Designing a nanobody against a DUF4258 domain-containing protein

The target, a DUF4258 domain-containing protein from Candidatus Diapherotrites (possibly just one domain of it): MQTVCWTAHAQLRFAEKAAKYGINYGDIEMEVVRQKVRLREPGKDKFKTIFKVLNCFLTVVKVERKNLVHVLTLWESNENEVNKWRKTVK

The starting nanobody: QVQLVESGGGLVQAGGSLRLSCAASGRPIDNYNFGWFRQAPGKERDIVAAIFGNGSGTYYADSVKGRFTISRDNAKNTVYLQMNSLKPEDTAVYYCNANHSTGDENPNDNSWGQGTQVTVSS

A model of the two together, with the target as the first chain:
Amino acid sequence: MQTVCWTAHAQLRFAEKAAKYGINYGDIEMEVVRQKVRLREPGKDKFKTIFKVLNCFLTVVKVERKNLVHVLTLWESNENEVNKWRKTVK
Amino acid sequence: QVQLVESGGGLVQAGGSLRLSCAASGRPIDNYNFGWFRQAPGKERDIVAAIFGNGSGTYYADSVKGRFTISRDNAKNTVYLQMNSLKPEDTAVYYCNANHSTGDENPNDNSWGQGTQVTVSS
């Protein structure tokens, strides 16, 4: 079981999506742990995950530890990121 | 680039009210998202409320819904947090945060105020 923690910046980014789309922390945390699309980023243990929730695609940047995932930021996925999701998720 | 100064904190009895102000300078705030965060001793800094650019919505943490109201006055370049029905659990340092709504997703582009102490006695 992984604990998901959020930076202050990531919390503001989440709040924007919650206000706009009605997404909650649980919706995002489930997909961050599931991480069907997981891409390595520059930096130690830093990864990008792309997922669909409700009617939008989100991209999360996170740092992984043994029992902890720390969300650094998130945004609405761009076309290239959505295409990566489509190629990966069957 | 945007400078933020919080004010309005203090000591208040449970059930009381306070209004926090976040005065911004350097740029007009029209295209900025603002958040109020709070940090209790030994805890992480957690979002309390947020207000997004012109015509955008608001967000409230579940623990403050119905008690706190965030608002903005673009003419005064100021964001407010009206805090009603205060509880001892609301005791914390409150911080204002601003981030450009159309800007870079870089976490280092956030602006923070110095914080203002709110203490709620039972």

The site is mostly helical, centered on target residues A8 to A19, with W75 on a nearby strand. It mixes nonpolar side chains, such as L12 and A15, with polar H9 and Q11 and the oppositely charged R13 and E16. The nanobody meets it with its binding loops (CDRs) and with framework residues F37, R45, I47 and W112. Numbering runs sequentially along each chain rather than following an antibody scheme.

Every structure and outcome here is a prediction, with no measured affinity behind it. Each mutant is compared with the parent sequence, meaning the best design so far.

1. What does P107D do to a CDR3 proline that rests against target H9? It is predicted to be strongly deleterious and is dropped. The mutant has no reliable binding pose, so its contacts cannot explain why. Proline restricts the backbone, and a charged, more flexible replacement may unsettle the loop.

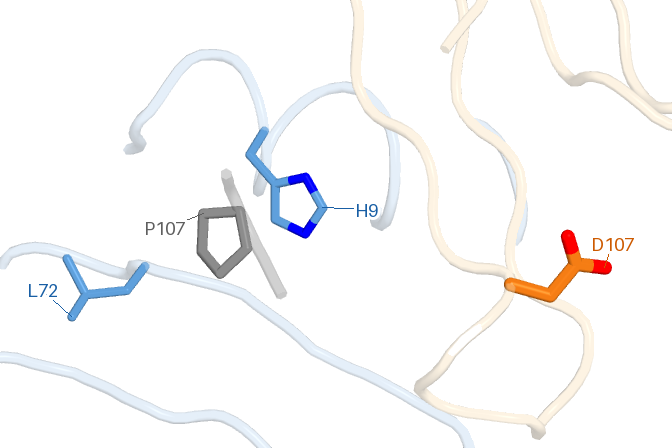
P107D overlaid on the parent's pose near target H9 and L72, with the old side chain gray, the new one orange and target residues blue. The close-ups each come from a single predicted structure, whose polar contacts are dashed; the discussion ignores those that don't recur across predictions.

2. How does Y59D/P107E fare, replacing that proline and the CDR2 tyrosine lying across target F14, A15 and A18? Predicted affinity decreases sharply, and the parent sequence stays. The complex becomes uncertain. A carboxylate seems a poor match for that nonpolar patch, but either change could be responsible.

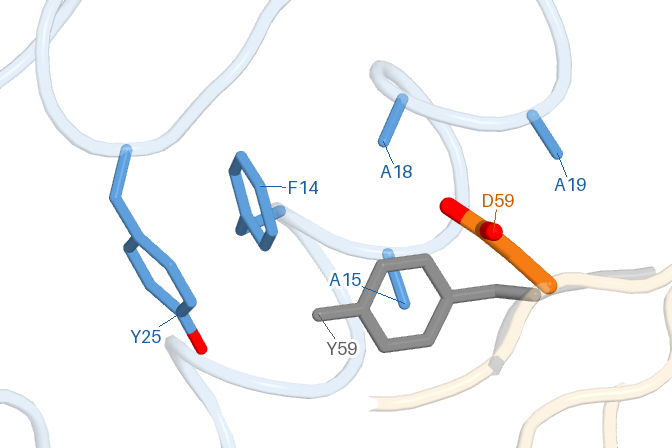
Y59D overlaid on the parent's pose, with target F14, A15, A18, A19 and Y25.

3. What happens with F52Q/P107Q, where CDR2's F52 covers target A15, E16 and A19 and the proline meets H9? The pair is heavily disfavored by the calculation and is discarded. No dependable pose emerges. Two rings give way to flexible polar chains, which probably cover these surfaces less well.

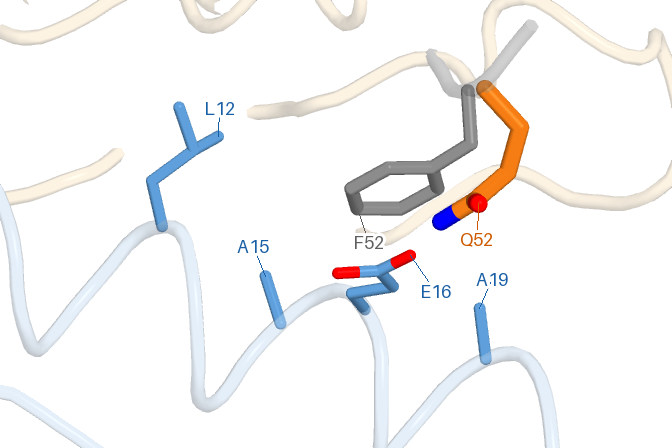
F52Q overlaid on the parent's pose, with target L12, A15, E16 and A19.

4. What comes of G35M, at a CDR1 glycine that only grazes target L12? The mutant is predicted to bind far more weakly, so glycine stays. The nanobody cannot be placed with confidence. There may be no room for a long side chain so close to the target helix.

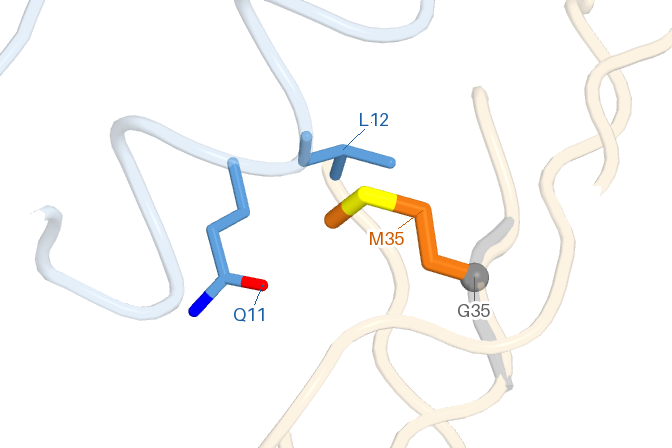
G35M overlaid on the parent's pose, with target Q11 and L12.

5. What if P107I puts another nonpolar residue in place of the proline against target H9? Predicted affinity decreases, and the proline is retained. The pose shifts, and I107 makes no lasting contact with the target. This suggests that proline's shape or backbone constraint matters beyond its nonpolar character.

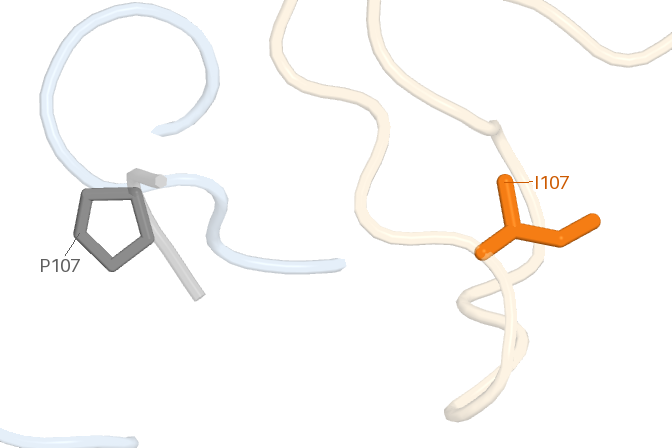
P107I with the parent overlaid on the new pose and no target residue close enough to draw.

6. What is the effect of T58I/E105H, given that the binder's T58 brushes target A19, while E105 forms a salt bridge with target R13 and leans on W75? The pair is predicted to be strongly deleterious and is not kept. It yields no trustworthy pose. Losing the negative charge near R13 is a plausible cause, although T58I could also contribute.

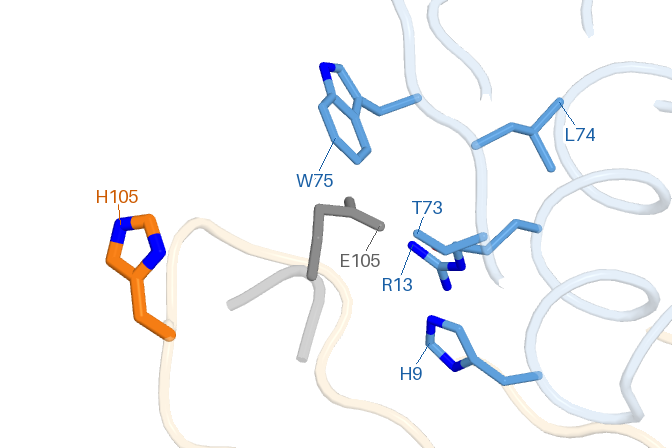
E105H overlaid on the parent's pose, with target H9, R13, T73, L74 and W75.

7. How does F52N play out, exchanging the ring over target A15, E16 and A19 for a small amide? It is predicted to bind more weakly, leaving the parent sequence in place. Of those three partners, N52 keeps only E16. Elsewhere, the binder's N33 gains a hydrogen bond to target E16, N99 settles against L12, and G103 makes a backbone hydrogen bond with R13. These gains apparently do not repay the lost cover over the two alanines.

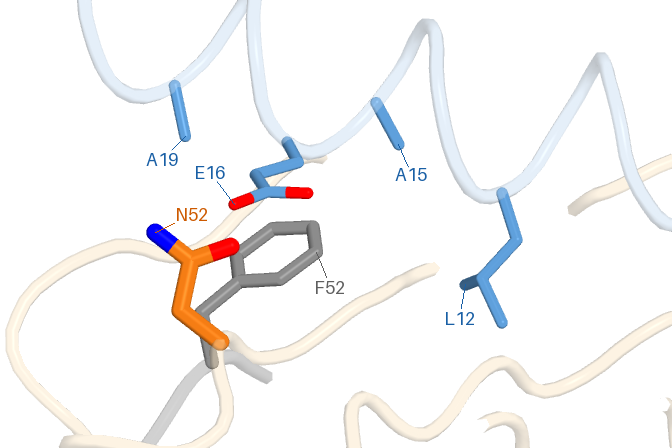
F52N beside target L12, A15, E16 and A19.

8. What about F52G/P107S, which swaps the same ring and the proline at target H9 for small residues? Predicted affinity falls steeply, and neither change is adopted. The binding geometry is unresolved. Both changes remove nonpolar surface and may loosen their loops, but their effects cannot be separated.

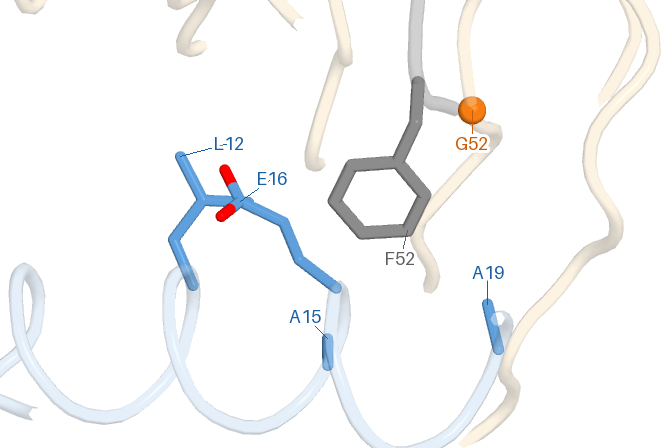
F52G beside target L12, A15, E16 and A19.

9. Where does F52Y/T58M lead, adding a hydroxyl to the ring over target A15, E16 and A19 and lengthening the residue that skims A19? The mutant is strongly disfavored by the calculation and is set aside. It has no convincing pose. Two enlarged side chains might crowd the helix near A19.

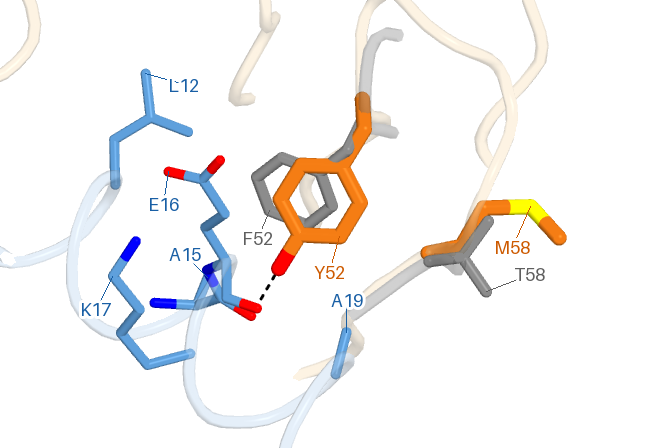
F52Y/T58M beside target L12, A15, E16, K17 and A19.

10. What does Y59D do alone, at the tyrosine covering target F14, A15 and A18? It is predicted to bind much more weakly, so tyrosine remains. Again no reliable complex forms, this time with P107 intact. The likely cost is trading a broad aromatic surface for a short, charged group that prefers water.

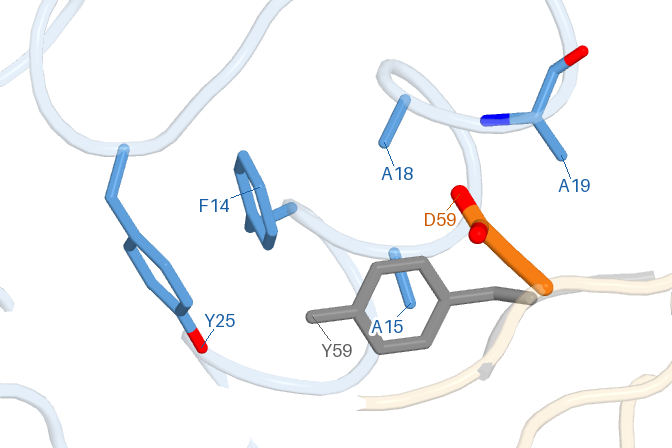
Y59D overlaid on the parent's pose, near target F14, A15, A18, A19 and Y25.

11. How does F52Y/N99Y compare, altering the ring over target A15, E16 and A19 and a CDR3 asparagine in faint contact with H9, L12 and R13? It is predicted to be neutral, and the parent sequence stands. Y52 lies against target A15 and E16 and hydrogen bonds to the backbone of L12 and E16, while the binder's Y99 and F37 both press on L12. Tyrosine can therefore fit at 52. That casts suspicion on T58M in mutant 9, unless N99Y is compensating here.

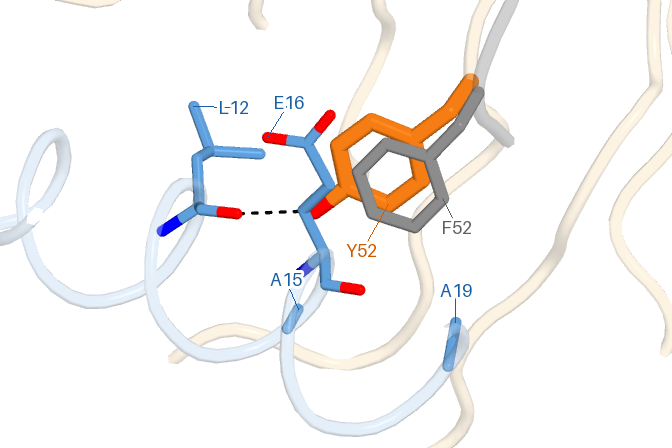
F52Y beside target L12, A15, E16 and A19.

12. What follows from N33E, at a CDR1 residue just within reach of target R13 and E16? The change is predicted to be beneficial, and this mutant becomes the parent sequence. E33 forms a salt bridge with R13, as does the binder's D104, and F52 gains contact with target L12. Both acids also sit near the negative E16, but attraction to the arginine appears to outweigh that repulsion.

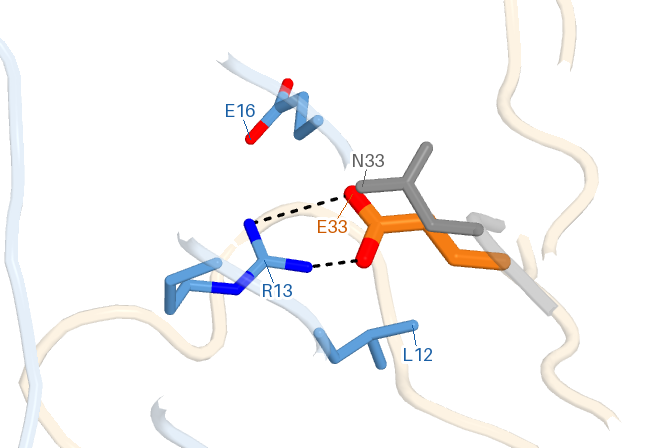
N33E beside target L12, R13 and E16.

13. What happens when E33M/A50I replaces the glutamate paired with target R13 and a CDR2 alanine lightly touching L12 and A15? Predicted affinity decreases greatly, so E33 and A50 stay. No pose is well supported. Methionine cannot make the salt bridge, and isoleucine may crowd the helix; either could account for the loss.

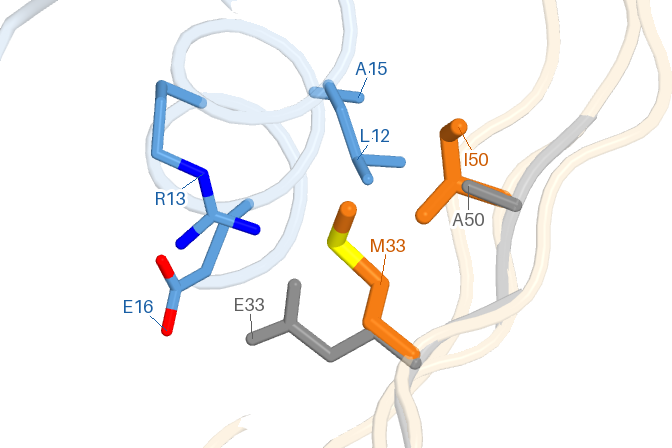
E33M/A50I overlaid on the parent's pose, with target L12, R13, A15 and E16.

14. How does E33D/G103E fare, shortening the acid at target R13 and replacing a CDR3 glycine that grazes H9? It is predicted to bind more tightly, and both changes enter the parent sequence. D33 keeps the salt bridge, still near target E16, while E103 finds no steady partner. Relative to the previous parent, the binder picks up the N110 hydrogen bond to target H9, also seen at the start, and loses F52's contact with L12. The shorter acid may fit better, or E103 may influence the loop, but the contacts do not settle which change helps.

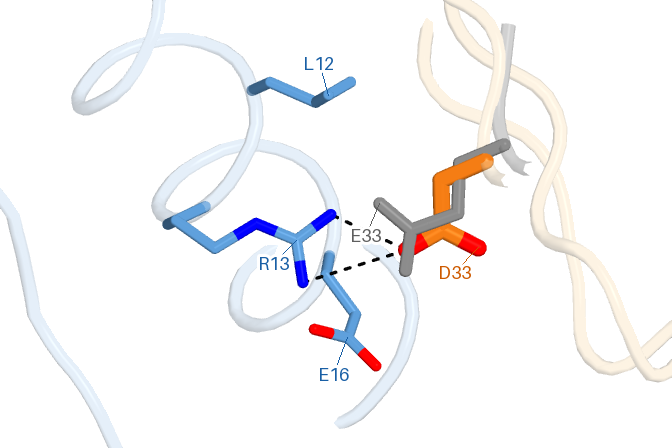
E33D beside target L12, R13 and E16.

15. Does S101Q matter, at a CDR3 serine with no persistent target contact? Predicted affinity is essentially unchanged, and serine is kept. Q101 only brushes target R13, probably too lightly to contribute.

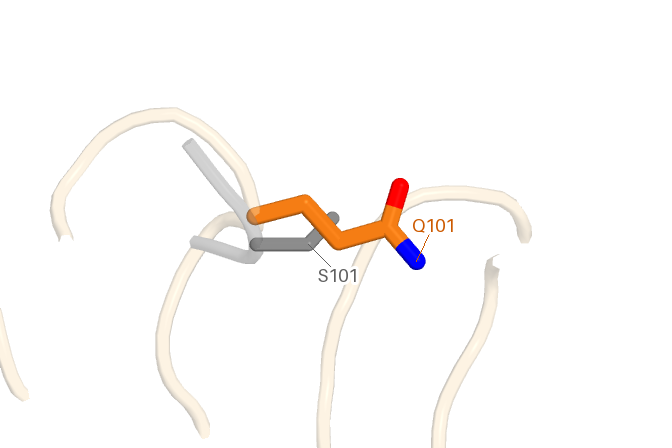
S101Q, with no target residue close enough to draw.

16. What does F52N do in the current parent sequence, where the ring still covers target A15, E16 and A19? It is predicted to be strongly deleterious and is rejected. Unlike mutant 7, this one has no dependable pose. One possible reason is that the binder's N33 can donate a hydrogen bond to E16 in that mutant, whereas a charged D33 cannot.

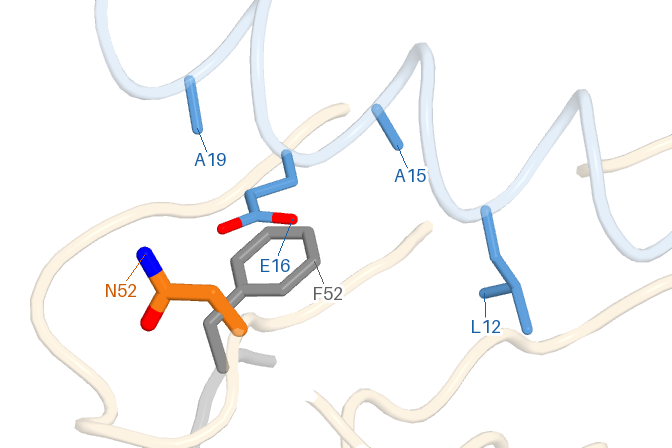
F52N with target L12, A15, E16 and A19.

17. What about F52H/N106D, which changes that same ring and a CDR3 asparagine at the fringe of target H9? The pair is heavily disfavored by the calculation, so the parent sequence holds. Its placement on the target is uncertain. Histidine is smaller and more polar than phenylalanine and may suit the alanines poorly, though N106D is never tested alone.

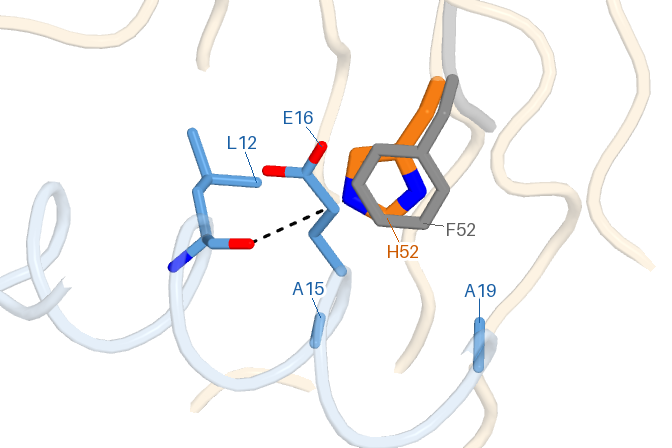
F52H beside target L12, A15, E16 and A19.

18. What is the effect of S101Q/D104G, at two CDR3 positions that lack stable target contacts in this parent sequence? The pair is predicted to be neutral and is not carried forward. Q101 has no steady partner, G104 skims target H9, and the binder's F52 regains contact with L12. The D104 salt bridge of mutant 12 is already absent from the parent, which may explain why this acid is dispensable.

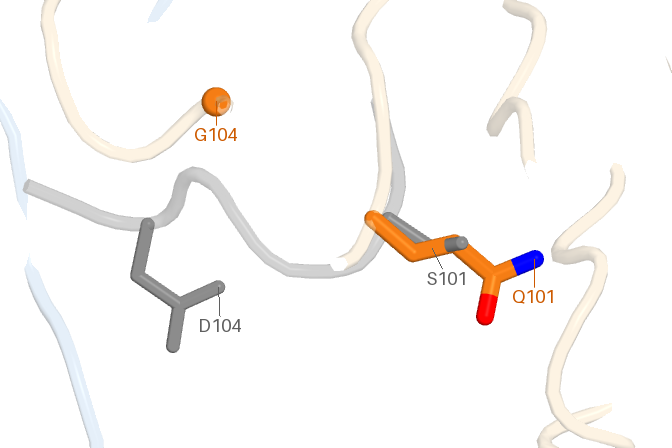
S101Q/D104G with the parent overlaid on the new pose and no target residue close enough to draw.

The best design is mutant 14, which carries N33D/G103E relative to the start. It is predicted to bind much more tightly than the starting nanobody, and its interface is modelled with confidence.

Its sequence: QVQLVESGGGLVQAGGSLRLSCAASGRPIDNYDFGWFRQAPGKERDIVAAIFGNGSGTYYADSVKGRFTISRDNAKNTVYLQMNSLKPEDTAVYYCNANHSTEDENPNDNSWGQGTQVTVSS

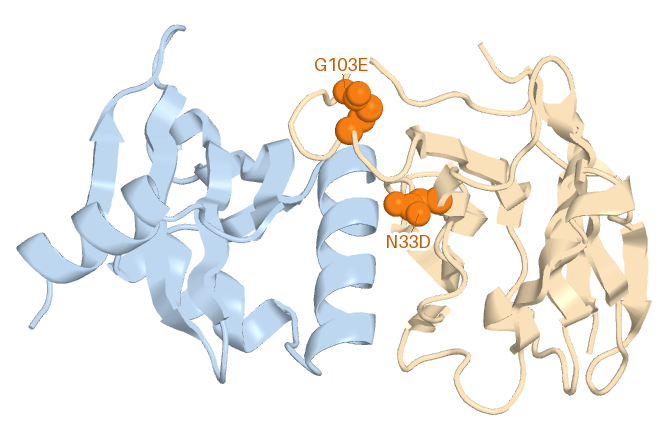
The whole final complex, with the target pale blue, the binder pale orange and the N33D/G103E side chains as orange spheres.

The predictions favor a binder that covers the target's helix with aromatic rings: F52 over target A15, E16 and A19, and Y59 over F14, A15 and A18. Tyrosine is tolerated at 52 alongside N99Y. They also favor an acid at binder position 33 to pair with target R13, despite the nearby E16. In CDR3, the preferred arrangement has P107 against target H9, N110 hydrogen bonding to that histidine, and E105 resting on W75.

The framework completes the modelled interface, although no mutant tests these contacts. The binder's F37 and W112 cover target A8, F37 and I47 meet Q11, I47 also touches L12, and R45 and I47 make backbone hydrogen bonds with Q11.

The calculations argue against small or strongly polar residues at binder position 52, aspartate at 59, replacing P107, and methionine's bulk at 35. Larger side chains at 50 and 58 also deserve caution, though they appear only in disfavored pairs. The changes tried at 101 and 104, which have little contact with the target, leave predicted affinity about the same.